The starting design is a 73-residue minibinder that lays two helices against a regulatory protein from Rhodobacterales, possibly a single domain of it.

Starting binder: GEEERERLRREALRVIREYARLFKEYRRFRGGGEDEEELERLLRLFFYAMQPNFRELVEEEEALRVFREEVAR

Target: MRLSFVAAALCLLPAFSWAEVRLIMAEERGCIYCARWNAEIADIYPKTPEGRTAPLLRYDIQRDVAPIELASRVVFTPTFVLVKDGMEIDRLEGYPGEDFFWGILGMMLNRADIPLKAEDDTR

Structure prediction before any mutation:
Amino acid sequence: MRLSFVAAALCLLPAFSWAEVRLIMAEERGCIYCARWNAEIADIYPKTPEGRTAPLLRYDIQRDVAPIELASRVVFTPTFVLVKDGMEIDRLEGYPGEDFFWGILGMMLNRADIPLKAEDDTR
Amino acid sequence: GEEERERLRREALRVIREYARLFKEYRRFRGGGEDEEELERLLRLFFYAMQPNFRELVEEEEALRVFREEVAR
């Protein structure tokens, strides 16, 4: 007789080789640099390799519960929290301008060994 | 009060040190040489143009000193 039960349980567990990566933006109302990030970055962010790799998740620190357990409280807004598999692994406090933001985000992803999802997501 | 303002000042200094470390890494990543004028320009861009609330907490001279010290490590 056939033994069909064993493989199904083990095969279902490895689906997580693709670690879920998110970029949390902690924001608040009246935040001038949040507004600046929204004006300069927000529309293009999901269209970039960085944005495809770490999709944005916003929360308002005055109105919302943080979407994960943060390593420390948010002191300055905006704060960008790099999350892998539901855990904070890095953060950038403040918005340092368009060019530097991209450079730092790229370094944060590289430091975490997170490869960019560049060309394969457009096919 | 004054105690909360002092706590926020310490947090701002911590963030300035963190940006100094990020600048060091960014320059190595880009293959750039050491250029104190560029580092100071980037700090001023961050400190005065992009993050004016830090000006309320930390004097520019102290911010530059802390930044330079961290870059030099």

Along binder helix 1, E11 and V15 rest on target loop residue F76, R14 pairs with target strand residue E93, and Y19 hydrogen-bonds to that residue's backbone. Further along, L22, E25, Y26 and F29 cover a helical target surface formed by F100, I104, M107 and R111. Helix 2 reaches the target's Y33, F76 and P96. Every structure and outcome here is a prediction, with no binding measurement behind it. Each step alters the template, meaning the best binder so far.

Problem: What does F54S, in helix 2, do?

Solution: It underperforms in silico and is dropped. F54 lies against target F76, whereas serine finds no lasting partner. Binder Q51 now touches that ring, apparently a poor replacement for an aromatic neighbour.

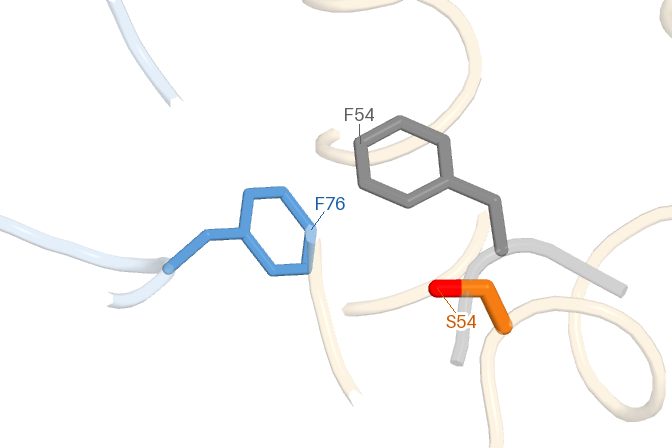
F54S beside target F76, with the old side chain gray, the new one orange and target residues blue. Here and below, any dashes link polar atoms that lie close in one sampled model; the text follows the consensus of the predictions, so the two can differ.

Problem: How does R7D, in helix 1, fare?

Solution: It comes out ahead in the prediction and enters the template. R7 puts a positive charge near target R73. Aspartate forms a salt bridge there instead, and binder E11 gains one too, so trading repulsion for attraction probably helps.

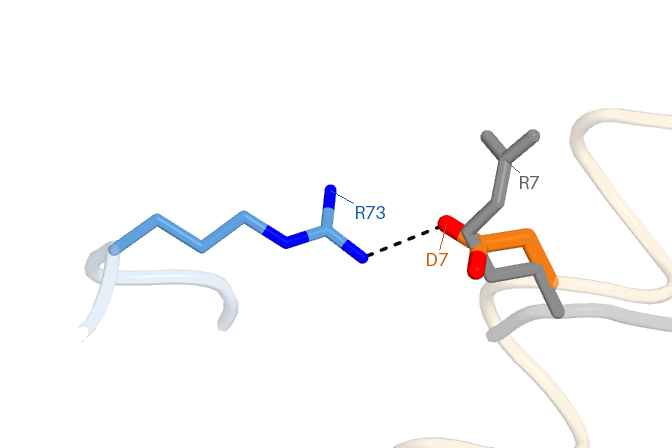
R7D beside target R73.

Problem: What follows from E11L in helix 1 together with Q51N in helix 2?

Solution: The pair is far less likely to bind, by the model, and is discarded. In the template, E11 bridges to target R73 and touches target V75 and F76, while Q51 hydrogen-bonds to target E28 and, backbone to backbone, target T77. The variant cannot be placed reliably, so its contacts are unknown and neither substitution can be singled out.

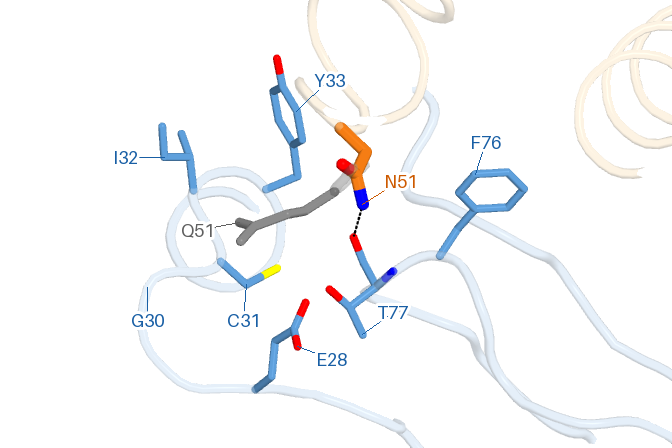
Q51N among target residues including E28, Y33, F76 and T77.

Problem: Suppose R41E reverses a charge in helix 2. What happens?

Solution: The variant outperforms in silico and becomes the template, now carrying R7D and R41E. Neither side chain at position 41 stays in touch with the target, so the contacts leave this gain unexplained.

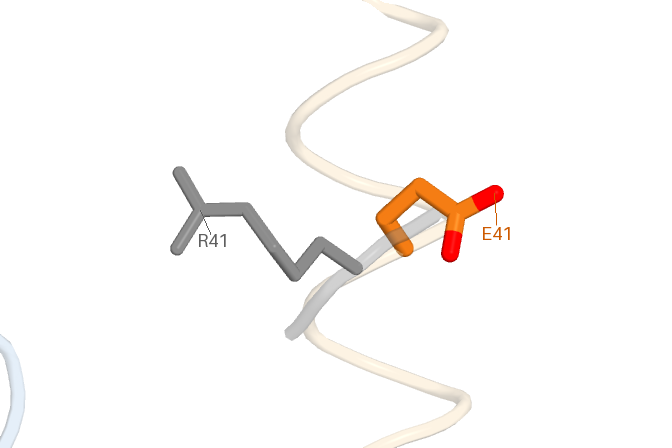
R41E, with no target residue near enough to draw.

Problem: What is the effect of R14K, in helix 1?

Solution: It comes out far behind in the prediction, so R14 stays. Arginine makes a salt bridge with target E93, but lysine holds no stable contact. Charge alone seems insufficient; arginine's longer reach and forked tip may be what matters.

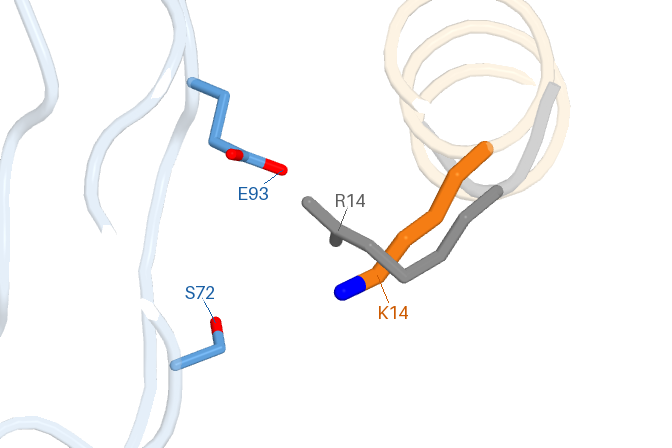
R14K with target S72 and E93.

Problem: How do E25W in helix 1 and M50Q in helix 2 fare together?

Solution: They underperform heavily in silico and are set aside. Tryptophan still touches target M107 and R111 but cannot keep glutamate's salt bridge to the latter. Position 50 leaves target F76 and G94 for target Y33. Binder E11 also loses its bridge to target R73, and R14 nears the like-charged target R91. Poorer charge pairing may contribute, though either substitution could be responsible.

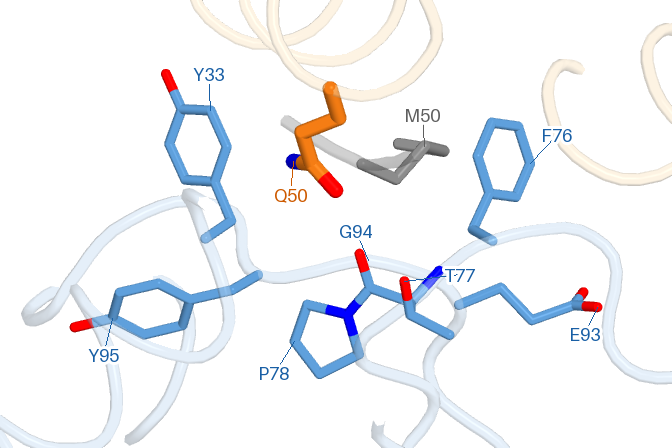
M50Q among target residues including Y33, F76 and G94.

Problem: Where does L39V, in helix 2, leave the design?

Solution: The model rates it less likely to bind, and L39 remains. Neither residue consistently meets the target, so contacts offer no explanation. One possibility is that valine, branched close to the backbone, suits the helix less well.

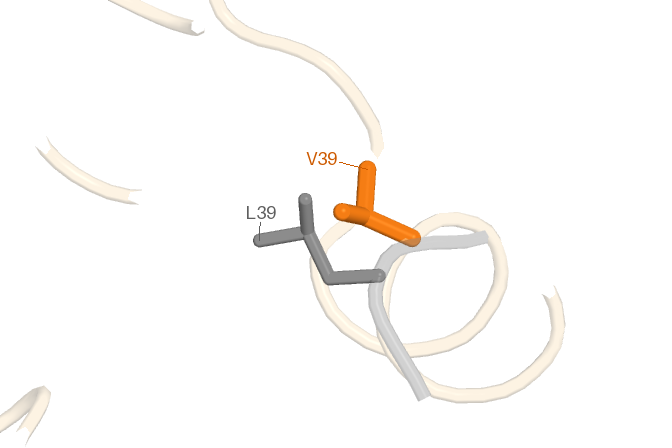
L39V, with no target residue in drawing range.

Problem: And L42K, one turn along the same helix?

Solution: It comes out behind in the prediction and is not kept. Both side chains touch target F100, but binder L22 loses contact with target M107. A charged lysine is plausibly a poorer neighbour than leucine for a nonpolar ring.

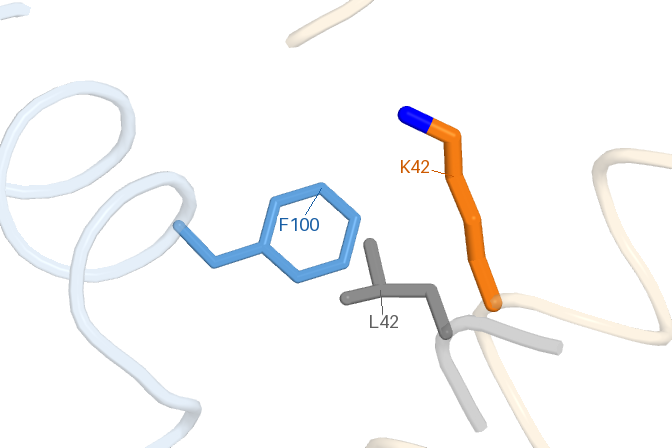
L42K near target F100, with the old binder laid onto the new pose.

Problem: What comes of E11M, in helix 1?

Solution: It underperforms by a wide margin in silico, so E11 stays. Methionine retains the contact with target V75 but gives up target F76 and the salt bridge to target R73. Binder L57 also leaves target F76. Together with the earlier pair containing E11L, this suggests that a nonpolar side chain cannot stand in for glutamate here.

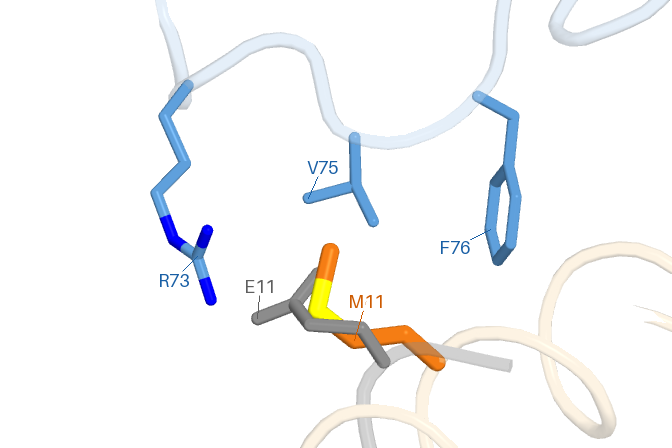
E11M with target R73, V75 and F76.

Problem: What happens when D7R in helix 1 accompanies Q51Y in helix 2?

Solution: The pair comes out far ahead in the prediction, and the template now differs from the start by R41E and Q51Y. Restoring R7 puts a like charge back beside target R73, and the bridges from positions 7 and 11 disappear. Y51 abandons glutamine's hydrogen bonds to target E28 and T77 without finding a regular partner. The binder shifts, however, bringing F46 and A49 onto target F100, and N53 onto target Y33. This new seating may outweigh the losses. Since R7D helped earlier, tyrosine is the likelier cause, but it is not tested alone.

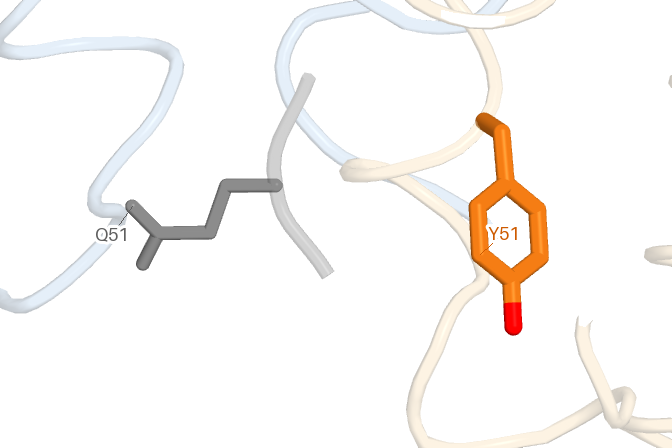
Q51Y, with the old binder laid onto the new pose and no target residue near enough to draw.

Problem: How does R7W, in helix 1, compare?

Solution: It comes out about level in the prediction, and the template stands. Tryptophan removes the like charge and leans on target R73 and V75, yet those contacts seem to count for little in this pose.

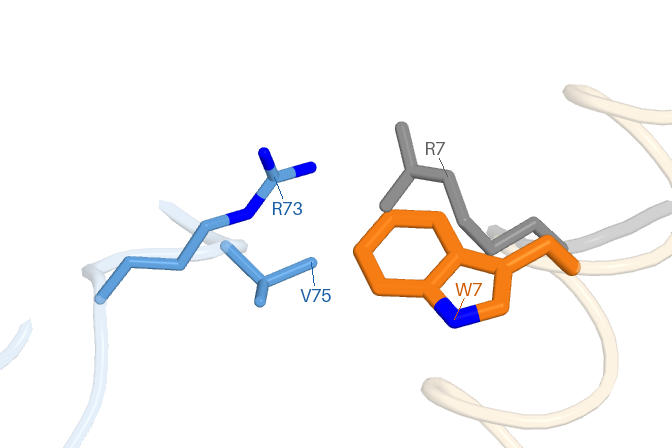
R7W with target R73 and V75.

Problem: What does R55Y do in the loop after helix 2?

Solution: By the model, binding becomes far less likely, so R55 is retained. Arginine only grazes target Y33, and tyrosine makes no persistent contact. Binder P52 loses target Y33, and F46 loses target F100 and I104. Although Y26 and F29 gain contacts on helix 1, the cost may come indirectly from unsettling helix 2.

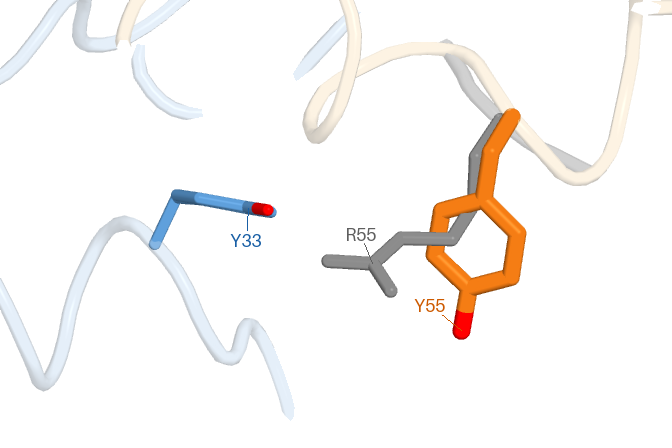
R55Y near target Y33.

Problem: Returning to helix 2, what about F54Q?

Solution: It falls far behind in the prediction and is rejected. Glutamine merely brushes target F76, where phenylalanine sits against it. The pose moves, separating F46 from target I104, A49 from target F100, and Y26 from target M107. Both polar replacements at position 54 fare poorly, suggesting that its ring helps seat the binder.

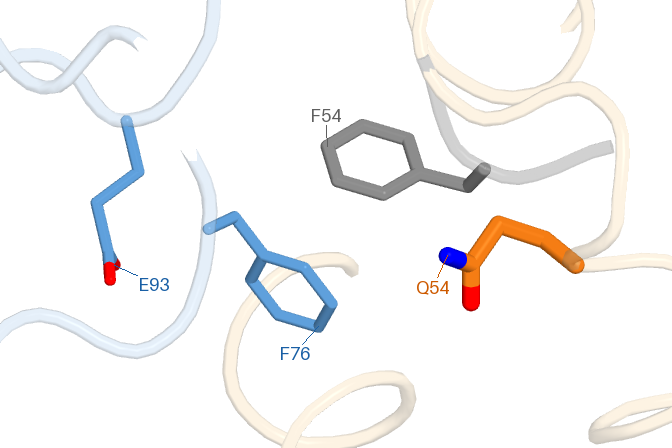
F54Q with target F76 and E93.

Problem: How does the loop substitution L57V turn out?

Solution: It roughly ties in silico, leaving the template as it is. The shorter valine loses leucine's contact with target F76, while binder A12 picks one up, perhaps compensating.

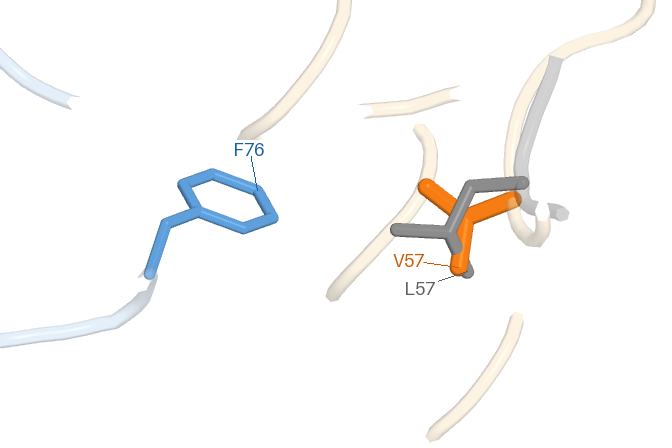
L57V near target F76.

Problem: What if L42M in helix 2 is combined with L57M in the loop?

Solution: The model finds the pair about as likely to bind, and neither is adopted. M57 touches target F76 as leucine does, while M42 lets go of target F100. That contact may be dispensable because other binder residues also cover the ring.

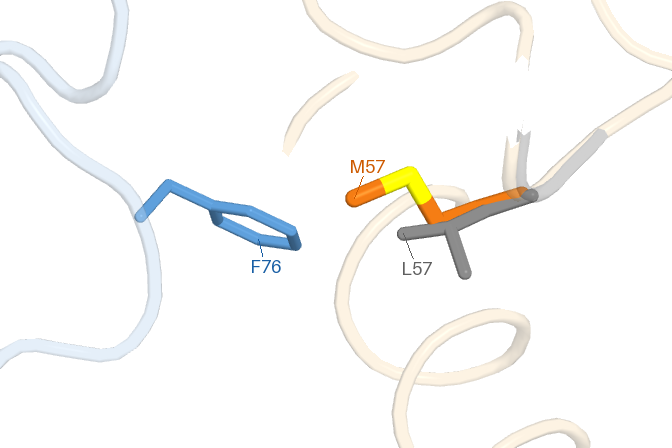
L57M near target F76.

Problem: What does R7F bring to helix 1?

Solution: The prediction hardly moves, and R7 stays. Phenylalanine touches target V75 and removes the like charge near target R73. As with tryptophan, the result suggests a tolerant position in this template.

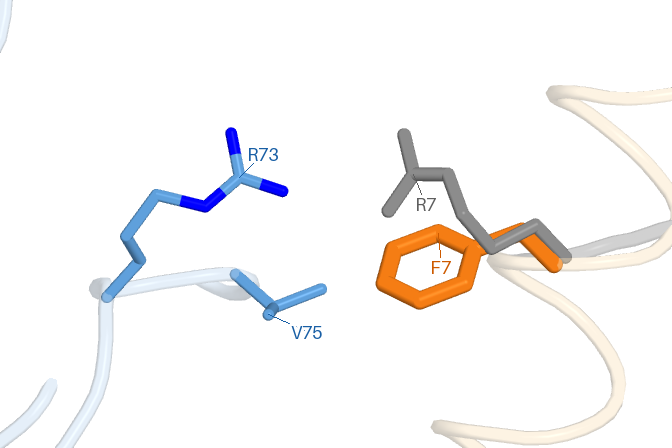
R7F with target R73 and V75.

Problem: What about R73Q, at the binder's own C-terminal end?

Solution: It performs about equally in silico and is not carried forward. Neither residue settles against the target. Elsewhere, binder L22 takes over from Y26 on target M107, while Y26 and F29 meet target G103 and G106, with no evident net effect.

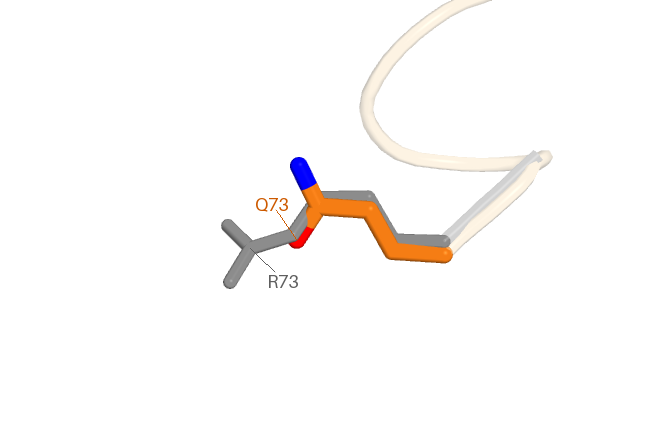
Binder R73Q, with no target residue close enough to show.

Problem: How do V15N and E18R, both in helix 1, fare together?

Solution: They underperform sharply in silico and are dropped. Asparagine keeps valine's contacts with target F76 and E93 and adds a hydrogen bond to the latter. R18 turns a like-charge encounter with target E93 into a salt bridge. However, binder R14 loses its own bridge there, and Y26 leaves target M107. Displacing R14 or burying a polar group at position 15 could be costly; this step cannot separate the two.

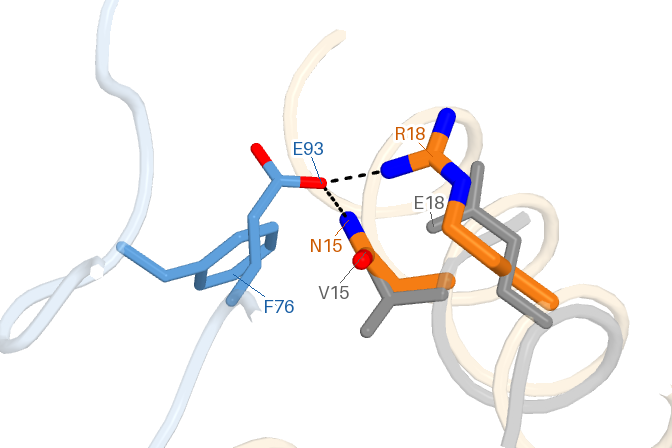
V15N and E18R with target F76 and E93.

The best design overall carries R41E and Q51Y. It comes out far ahead of the start in the prediction, with a confidently modelled interface.

Final binder: GEEERERLRREALRVIREYARLFKEYRRFRGGGEDEEELEELLRLFFYAMYPNFRELVEEEEALRVFREEVAR

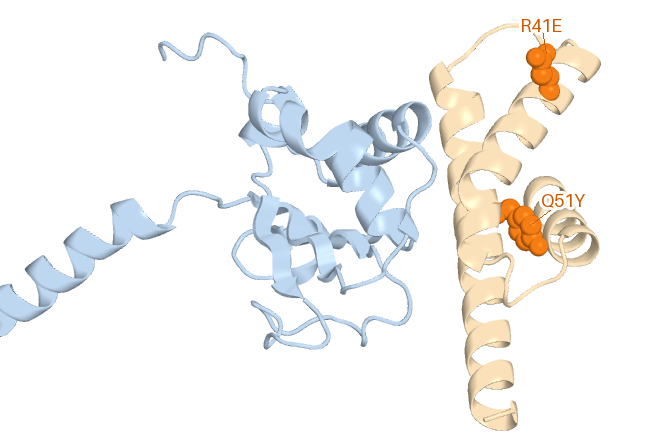
The final complex, with the target pale blue, the binder pale orange and the side chains from R41E and Q51Y as orange spheres.

What, then, does this target want? The predictions favor nonpolar cover for target F76, supplied by binder V15, L57 and especially the aromatic F54. Nearby, they favor glutamate at position 11 and arginine at position 14, the latter paired with target E93. The preferred pose also sets the hydrophobic L22, Y26, F29, F46 and A49 against target F100, I104 and M107, with E25 bridging to target R111 and with Y19 and N53 hydrogen-bonding to the target backbone, though these positions are not tested singly.

Away from steady contact, the predictions favor designs carrying L39, E41, Y51 and R55, while binder positions 7, 57 and 73 tolerate some change in the final template. They disfavor polar residues at 54, lysine at 14 or 42, and nonpolar replacements at 11, and they caution against adding bonds to target E93 at the expense of binder R14.